# Nanobody mutations at a helical site on ComFB

The target was competence protein ComFB from Arcobacteraceae, or possibly one domain of it. The site was a largely helical surface where tyrosines and aliphatic side chains lay among charged residues, many of them acidic.

Target sequence: MNVIEQLEKLLKTEVLIQVNEEIKVIEKFLLKQKDSEDLKVELDYMLDVKKYYEQVLLHIDKKILSEEDAVKILQDLEDMRDDEDDI

Starting nanobody (VHH, 118 residues): QVKLEESGGGLVQAGGSLRLSCAASGSLSTFIKVGWFRQAPGKEREFVADIEIFFGDTYYADSVKGRFTIYRDNYKNTVYLQMNSLKPEDTAVYYCNAKGAYRRKNYWGQGTQVTVSS

Modelled complex:
């Protein structure tokens, strides 16, 4: 798989699934604490993250995402996974 | 490691214009948003403007709407803030801010001074 295909697969099968699950968790806590500014700020951030990765997928679908940008985005995601594997 | 370098600040008379630049050492495409905050002496840092990198949407504080314009140049890896019709109230240190998707990192520049004399 080339870097564009690797990034697309990672976003669809892992990253956006995890982002959506985190959003659901925050929304559940907000039902209990509807006035929490901390939870509202966290939700806004996660919605921004979701929007960002959806735009990356859109640029892949339109074939306007450069391989250079895809490498850098993929590297950021790979760095995140390496941190999680550190036990 | 990402570095943000601001430039374009200075002294200008009221009604004048300045253009601030924020050059990123990496690709802008790894950021959700890039924008500007400012801080006057004795006051809290306040939002000025930002731009969403992929979608291109821009957002402005009410105090600068119609006078300031934020835009990007992907070839130079740079975000610009065009400041027109400057007022003494715009006097502040202006900080570039880039919001990353990874680990909720916010990157800040060192600041550039803007001084508007009446």
């Amino acid at each position: 798989m080339n870097v564009i295909e690797q990034l697309e697969k990672l976003l669809k099968t892992e990253v956006l699934i995890q982002v959506n699950e985190e959003i659901k968790v925050i929304e559940k806590f907000l039902l209990k604490q509807k006035d929490s500014e901390d939870l509202k700020v966290e939700l806004d951030y996660m919605l921004d993250v979701k929007k960002y990765y959806e735009q990356v997928l859109l640029h892949i679908d339109k074939k306007i995402l450069s391989e250079e940008d895809a490498v850098k985005i993929l590297q950021d995601l790979e760095d995140m996974r390496d941190d999680e594997d550190d036990i | 490691q990402v570095k943000l370098e601001e430039s374009g600040g200075g002294l200008v008379q009221a009604g004048g214009s300045l253009r601030l630049s924020c050059a990123a050492s990496g690709s802008l495409s790894t950021f959700i948003k890039v924008g500007w905050f400012r801080q006057a002496p004795g006051k809290e840092r306040e939002f000025v403007a930002d731009i969403e990198i992929f979608f291109g949407d821009t957002y402005y504080a009410d105090s600068v709407k119609g006078r300031f314009t934020i835009y990007r140049d992907n070839y130079k890896n740079t975000v610009y803030l065009q400041m027109n019709s400057l007022k003494p109230e715009d006097t502040a240190v202006y900080y570039c801010n880039a919001k990353g998707a990874y680990r909720r990192k916010n990157y800040w520049g060192q600041g550039t001074q803007v001084t508007v004399s009446s």

Residues are numbered sequentially along each chain, not by an antibody scheme. All structures and binding outcomes here were computed, and none was measured. Each trial made one mutation in the template, meaning the best design up to that point, initially the starting nanobody.

## 1. R103S

With R103S in CDR3, the nanobody was predicted to bind about as well as before. Arginine had rested against target Asp83, whereas serine only grazed target Met80. Binder Ala101 also lost contact with target Tyr53, and binder Arg104 with target Glu42. These losses had no evident net cost, and the template was unchanged.

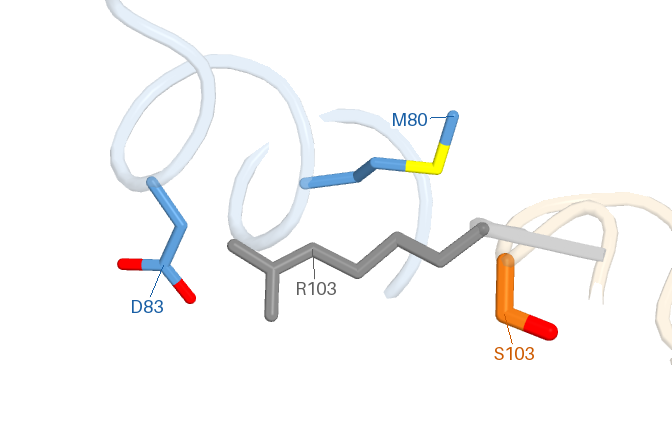
R103S near target Met80 and Asp83, with the old side chain in gray, the new one in orange and target residues in blue. Dashes in these pictures mark polar contacts in a single prediction; the text goes by what most predictions agree on, which may be fewer bonds.

## 2. S29K

S29K in CDR1 left predicted binding essentially unchanged. Lysine replaced the serine's hydrogen bond to target Asp69 with a salt bridge and kept the backbone hydrogen bond to target Tyr52. Trading one polar interaction for another apparently gained little, and Ser29 stayed.

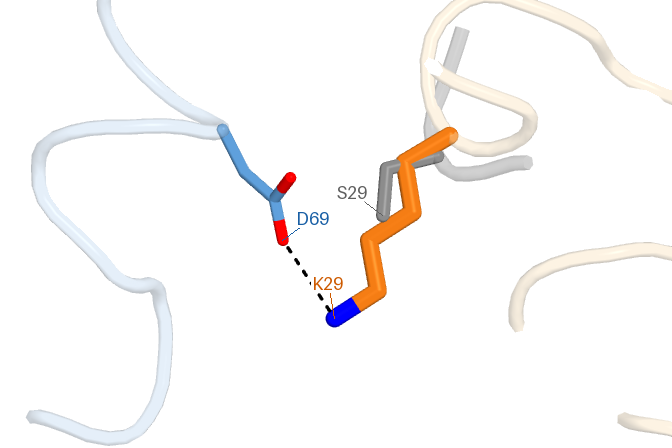
S29K beside target Asp69.

## 3. F55D

The CDR2 mutation F55D was predicted to bind far better. Phenylalanine had lain against target Lys51 and Gln55. Aspartate kept the Gln55 contact and formed a salt bridge with Lys51, already a partner of binder Glu52 and Asp57. A carboxylate probably suited this charged, polar patch better than an aromatic ring. Although binder Arg104 lost its salt bridge to target Glu42, this design became the template.

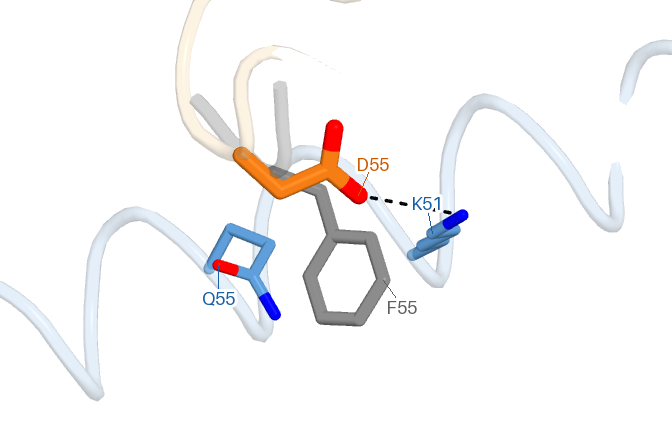
F55D with target Lys51 and Gln55.

## 4. A101Y

A101Y in CDR3 was predicted to bind far worse. Alanine had nestled against target Tyr52 and Tyr53, but with tyrosine the complex could not be modelled reliably. The likely cause was a lack of room for the large ring. The mutation was discarded.

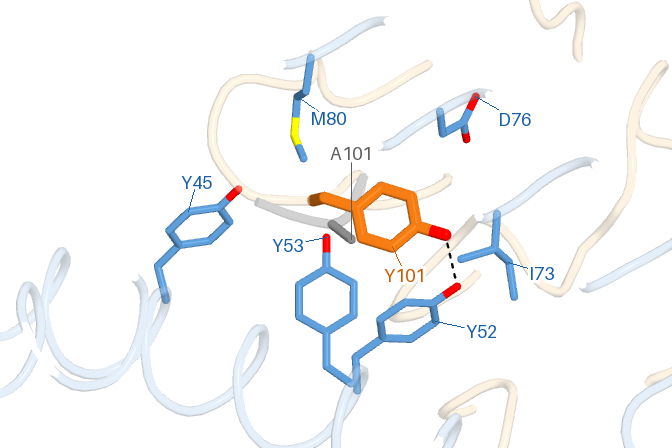
A101Y among target Tyr45, Tyr52, Tyr53, Ile73, Asp76 and Met80.

## 5. R103E

Reversing a CDR3 charge with R103E made no appreciable difference to predicted binding. Arginine had contacted target Asp83, and glutamate put a like charge close to it. The absence of a penalty suggested that this pairing mattered little. The template kept Arg103.

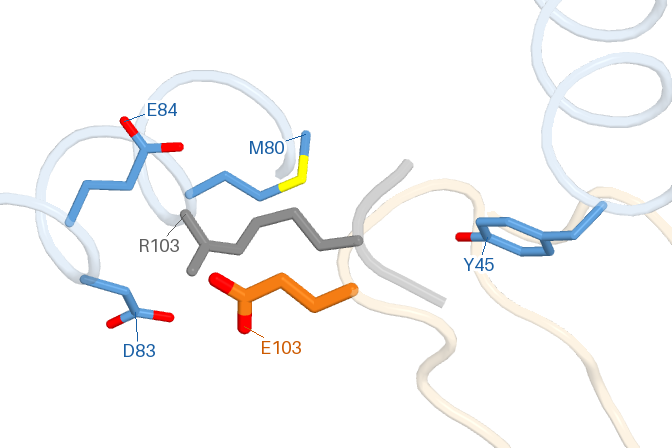
R103E near target Tyr45, Met80, Asp83 and Glu84.

## 6. A101P

The nanobody carrying A101P was predicted to bind better. Proline preserved the alanine's contacts with target Tyr52 and Tyr53 and also reached target Val49, while binder Tyr102 gained contact with target Asp83. The compact ring plausibly filled the space without crowding it and may have stiffened CDR3. Pro101 joined Asp55 in the template.

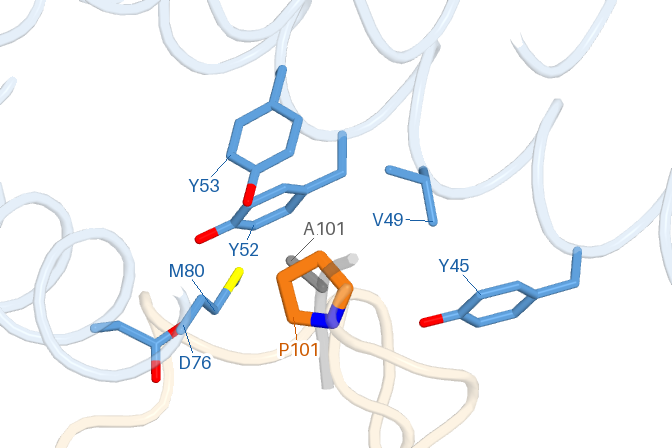
A101P among target Tyr45, Val49, Tyr52, Tyr53, Asp76 and Met80.

## 7. K105I

Predicted binding held steady with K105I in CDR3. Lysine had formed a salt bridge with target Asp83, while isoleucine made no persistent contact with the target. That ion pair therefore seemed dispensable, but removing it brought no benefit, and Lys105 remained.

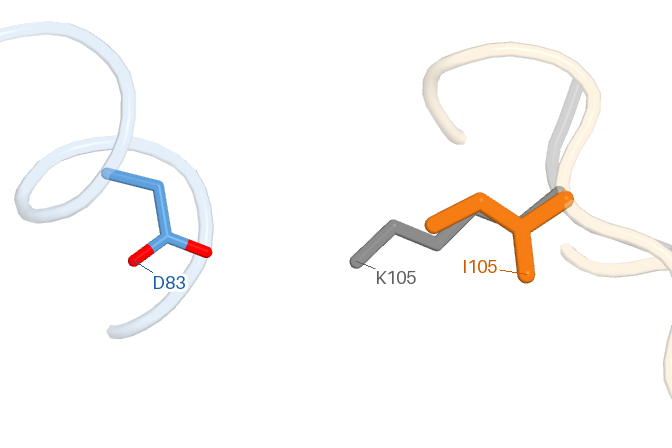
K105I near target Asp83.

## 8. P101F

P101F produced a design predicted to bind far worse. Proline had fitted against target Val49, Tyr52 and Tyr53, whereas phenylalanine yielded no dependable binding pose. Since tyrosine had done the same, aromatic bulk was a likelier cause than its hydroxyl group. Proline was retained.

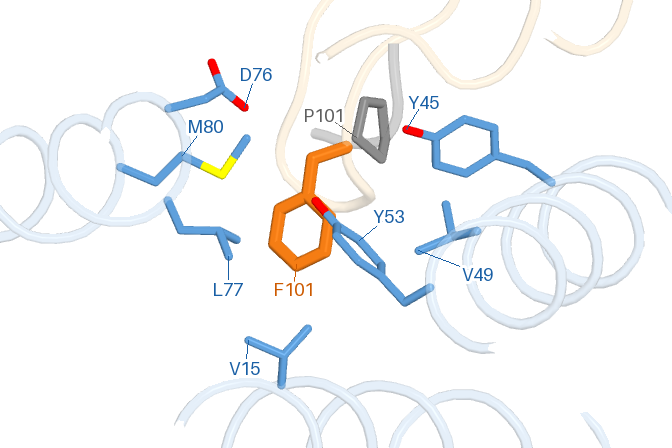
P101F amid target Val15, Tyr45, Val49, Tyr53, Asp76, Leu77 and Met80.

## 9. I32T

After I32T in CDR1, the nanobody was predicted to bind far worse. Isoleucine had covered target Asp48, Val49 and Tyr52, of which threonine reached only Tyr52. CDR3 contacts shifted as well: binder Pro101 lost target Val49, while binder Arg103 gained target Tyr45 and binder Lys105 paired with target Asp76. The smaller, more polar side chain probably left a hydrophobic patch underfilled. The mutation was not kept.

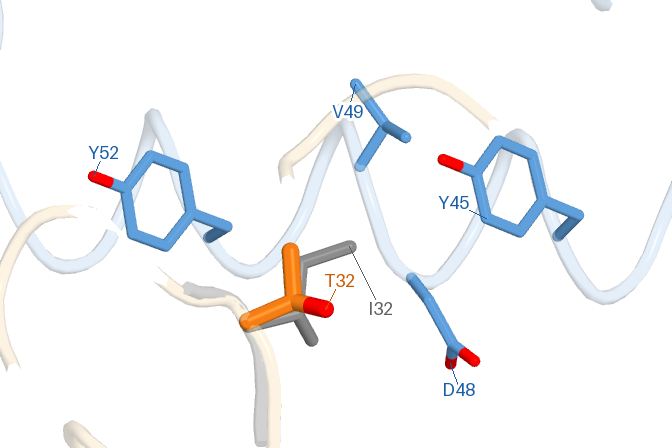
I32T facing target Tyr45, Asp48, Val49 and Tyr52.

## 10. I32L

I32L was predicted to bind worse, though by a smaller margin than the threonine variant. Leucine retained the isoleucine's contacts with target Asp48, Val49 and Tyr52 and added Tyr45, and binder Phe54 gained target Ile73. The contacts thus did not explain the decline. Taken together, the variants suggested that both hydrophobic bulk and isoleucine's particular branching mattered, and Ile32 stayed.

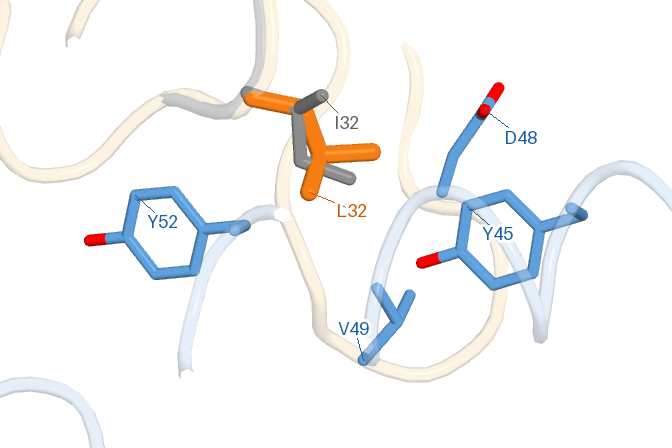
I32L against target Tyr45, Asp48, Val49 and Tyr52.

## 11. P101S

The P101S variant was predicted to bind about as well as the template. Serine gave up the proline's packing against target Val49 and Tyr53 but still touched Tyr52, and it hydrogen-bonded to target Tyr53, Asp76 and, through the backbone, Tyr45. Binder Tyr102 shifted toward target Val19 and Glu22. Polar bonds may have offset the lost packing, so small size appeared more important here than hydrophobicity. The template kept proline.

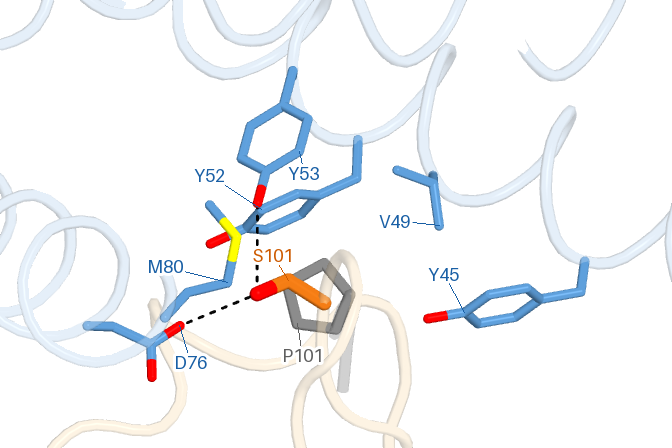
P101S among target Tyr45, Val49, Tyr52, Tyr53, Asp76 and Met80.

## 12. R104W

R104W in CDR3 had little effect on predicted binding. Tryptophan lost the arginine's salt bridge to target Glu42 but lay against target Val41, Glu42 and Tyr45, preserving the backbone hydrogen bond to Tyr45. Broader packing may have compensated for the missing charge. The mutation was not carried forward.

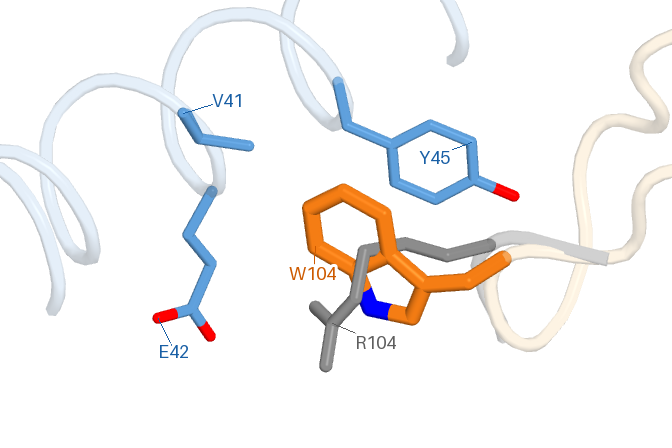
R104W alongside target Val41, Glu42 and Tyr45.

## 13. S29G

With S29G, the design was predicted to bind neither better nor worse. The serine's hydrogen bond and packing with target Asp69 disappeared, leaving the backbone hydrogen bond to target Tyr52. Serine, lysine and glycine all shared that bond, suggesting that the side chain contributed little. Serine remained in the template.

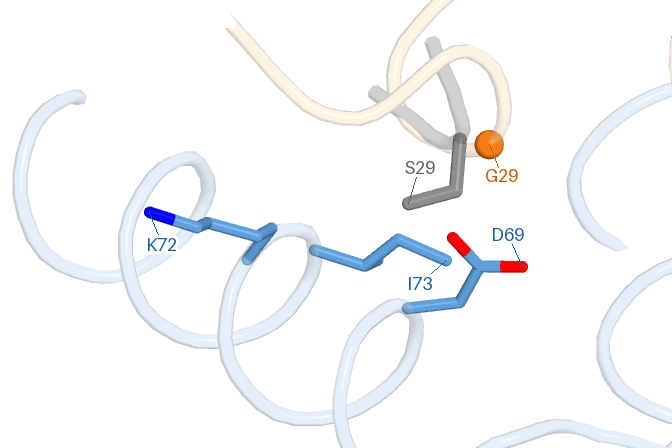
S29G near target Asp69, Lys72 and Ile73.

## 14. G100M

Predicted binding was much the same after G100M in CDR3. Like glycine, methionine made a backbone hydrogen bond to target Tyr45, and its side chain added no contact. Binder Tyr102 exchanged packing on target Asp83 for Asp76. The extra bulk seemed tolerated but unproductive, and Gly100 was kept.

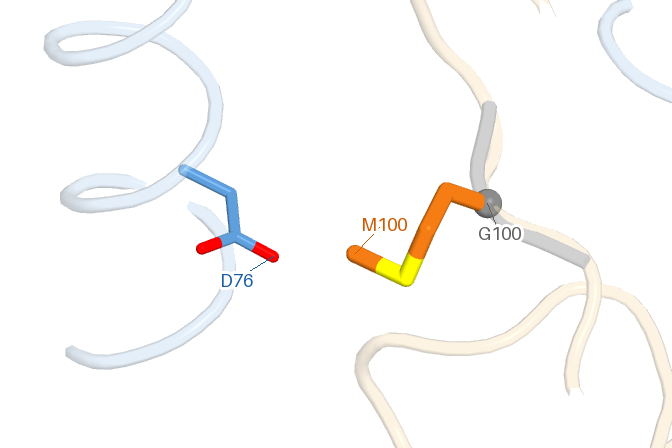
G100M with target Asp76.

## 15. R103S

R103S, now made in a template containing Asp55 and Pro101, was predicted to bind better. Arginine had only brushed target Tyr45 and Ile87, and serine only brushed Tyr45. The main changes lay elsewhere: binder Tyr102 left target Asp83 to pack against and hydrogen-bond with Asp76, binder Thr30 gained target Ile73, and binder Arg104 lost target Tyr45.

The shorter side chain may have let CDR3 settle differently. Because the same mutation had been neutral in trial 1, its benefit appeared to depend on one or both of the intervening changes. Ser103 entered the template.

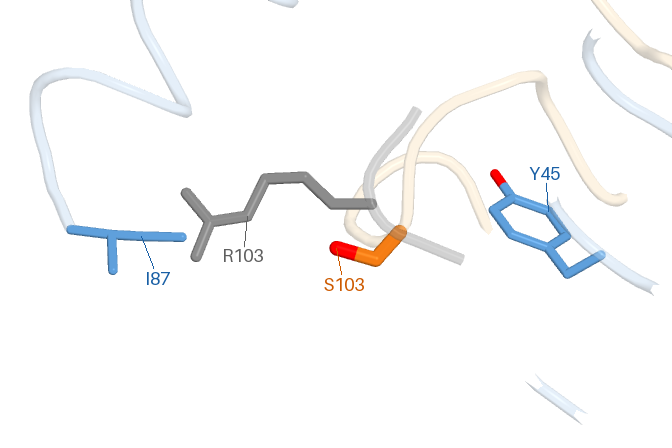
R103S near target Tyr45 and Ile87.

## 16. F31I

F31I in CDR1 was predicted to bind far worse. Both phenylalanine and isoleucine made only glancing contact with target Tyr52, so direct contacts did not account for the drop. Farther away, binder Arg104 lost its salt bridge to target Asp83, and binder Lys105 its packing against target Asp76, despite new contacts at binder Ser29 and Pro101. The ring may have supported the nanobody's own loop arrangement. Phe31 was retained.

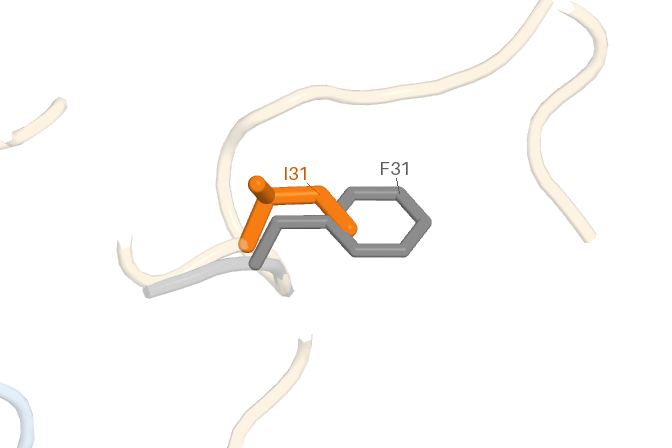
F31I, with no target residue close enough to be drawn.

## 17. K33I

The CDR1 variant K33I was predicted to bind far worse. Lysine had formed a salt bridge with target Asp48, which isoleucine scarcely reached. Packing was also lost between binder Glu52 and target Lys51, binder Lys99 and target Tyr45, and binder Pro101 and target Val49. Unlike the pairs with Asp83 and Glu42 tested earlier, this salt bridge seemed to anchor the surrounding interface. Lys33 stayed.

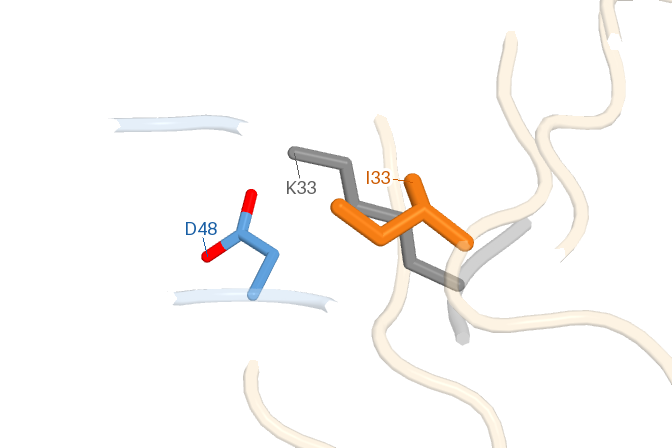
K33I opposite target Asp48.

## 18. F54W

F54W in CDR2 left predicted binding about level. Tryptophan kept the phenylalanine's contacts with target Tyr52, Gln55, Val56, His59 and Leu65, and touched Asp69 instead of Ile73. This broad patch apparently accepted either ring without rewarding the larger one. The template kept Phe54.

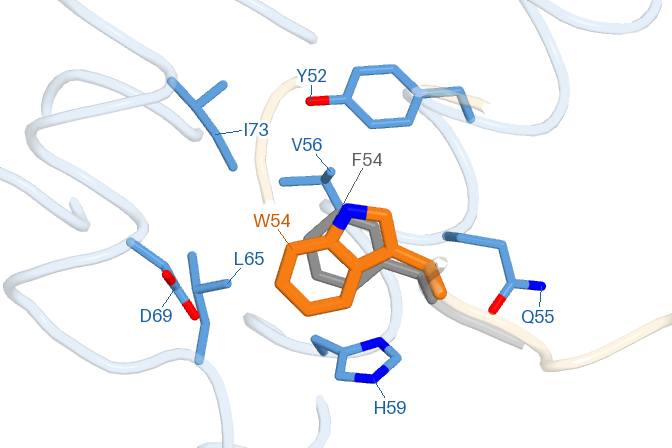
F54W against target Tyr52, Gln55, Val56, His59, Leu65, Asp69 and Ile73.

## The final design and the target's preferences

The best design combined F55D, A101P and R103S. It was predicted to bind far better than the starting nanobody, and its interface was modelled with confidence.

Final sequence: QVKLEESGGGLVQAGGSLRLSCAASGSLSTFIKVGWFRQAPGKEREFVADIEIFDGDTYYADSVKGRFTIYRDNYKNTVYLQMNSLKPEDTAVYYCNAKGPYSRKNYWGQGTQVTVSS

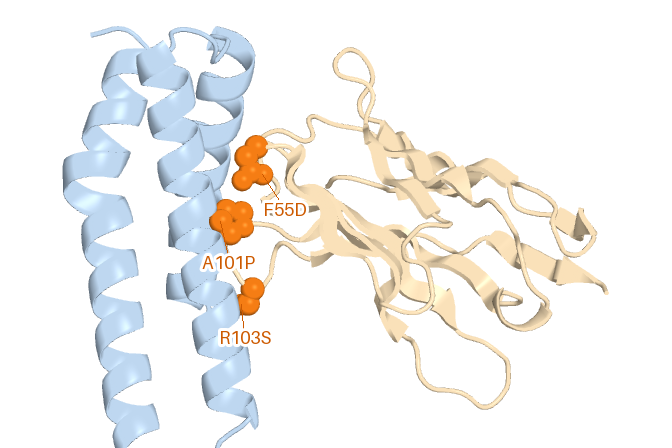
The final complex, with the target in pale blue, the binder in pale orange and the side chains changed from the start as orange spheres.

The predictions favored a close fit around target Val49, Tyr52 and Tyr53, supplied by isoleucine at binder position 32 and a compact residue at 101, where proline and serine performed similarly. Binder position 54 covered the adjoining Val56, His59 and Leu65 patch with either aromatic ring tested. Beside this core, the models favored complementary charges: binder Lys33 opposite target Asp48, and binder Asp55 opposite target Lys51, alongside binder Glu52 and Asp57. They also favored keeping binder Phe31 despite its minimal target contact, and serine at 103 once Asp55 and Pro101 were present.

Binder positions 29, 100, 104 and 105 tolerated the substitutions tried without a predicted gain. The changes to avoid, according to the predictions, were aromatic bulk at 101, threonine or leucine at 32, and isoleucine in place of either the ring at 31 or the positive charge at 33.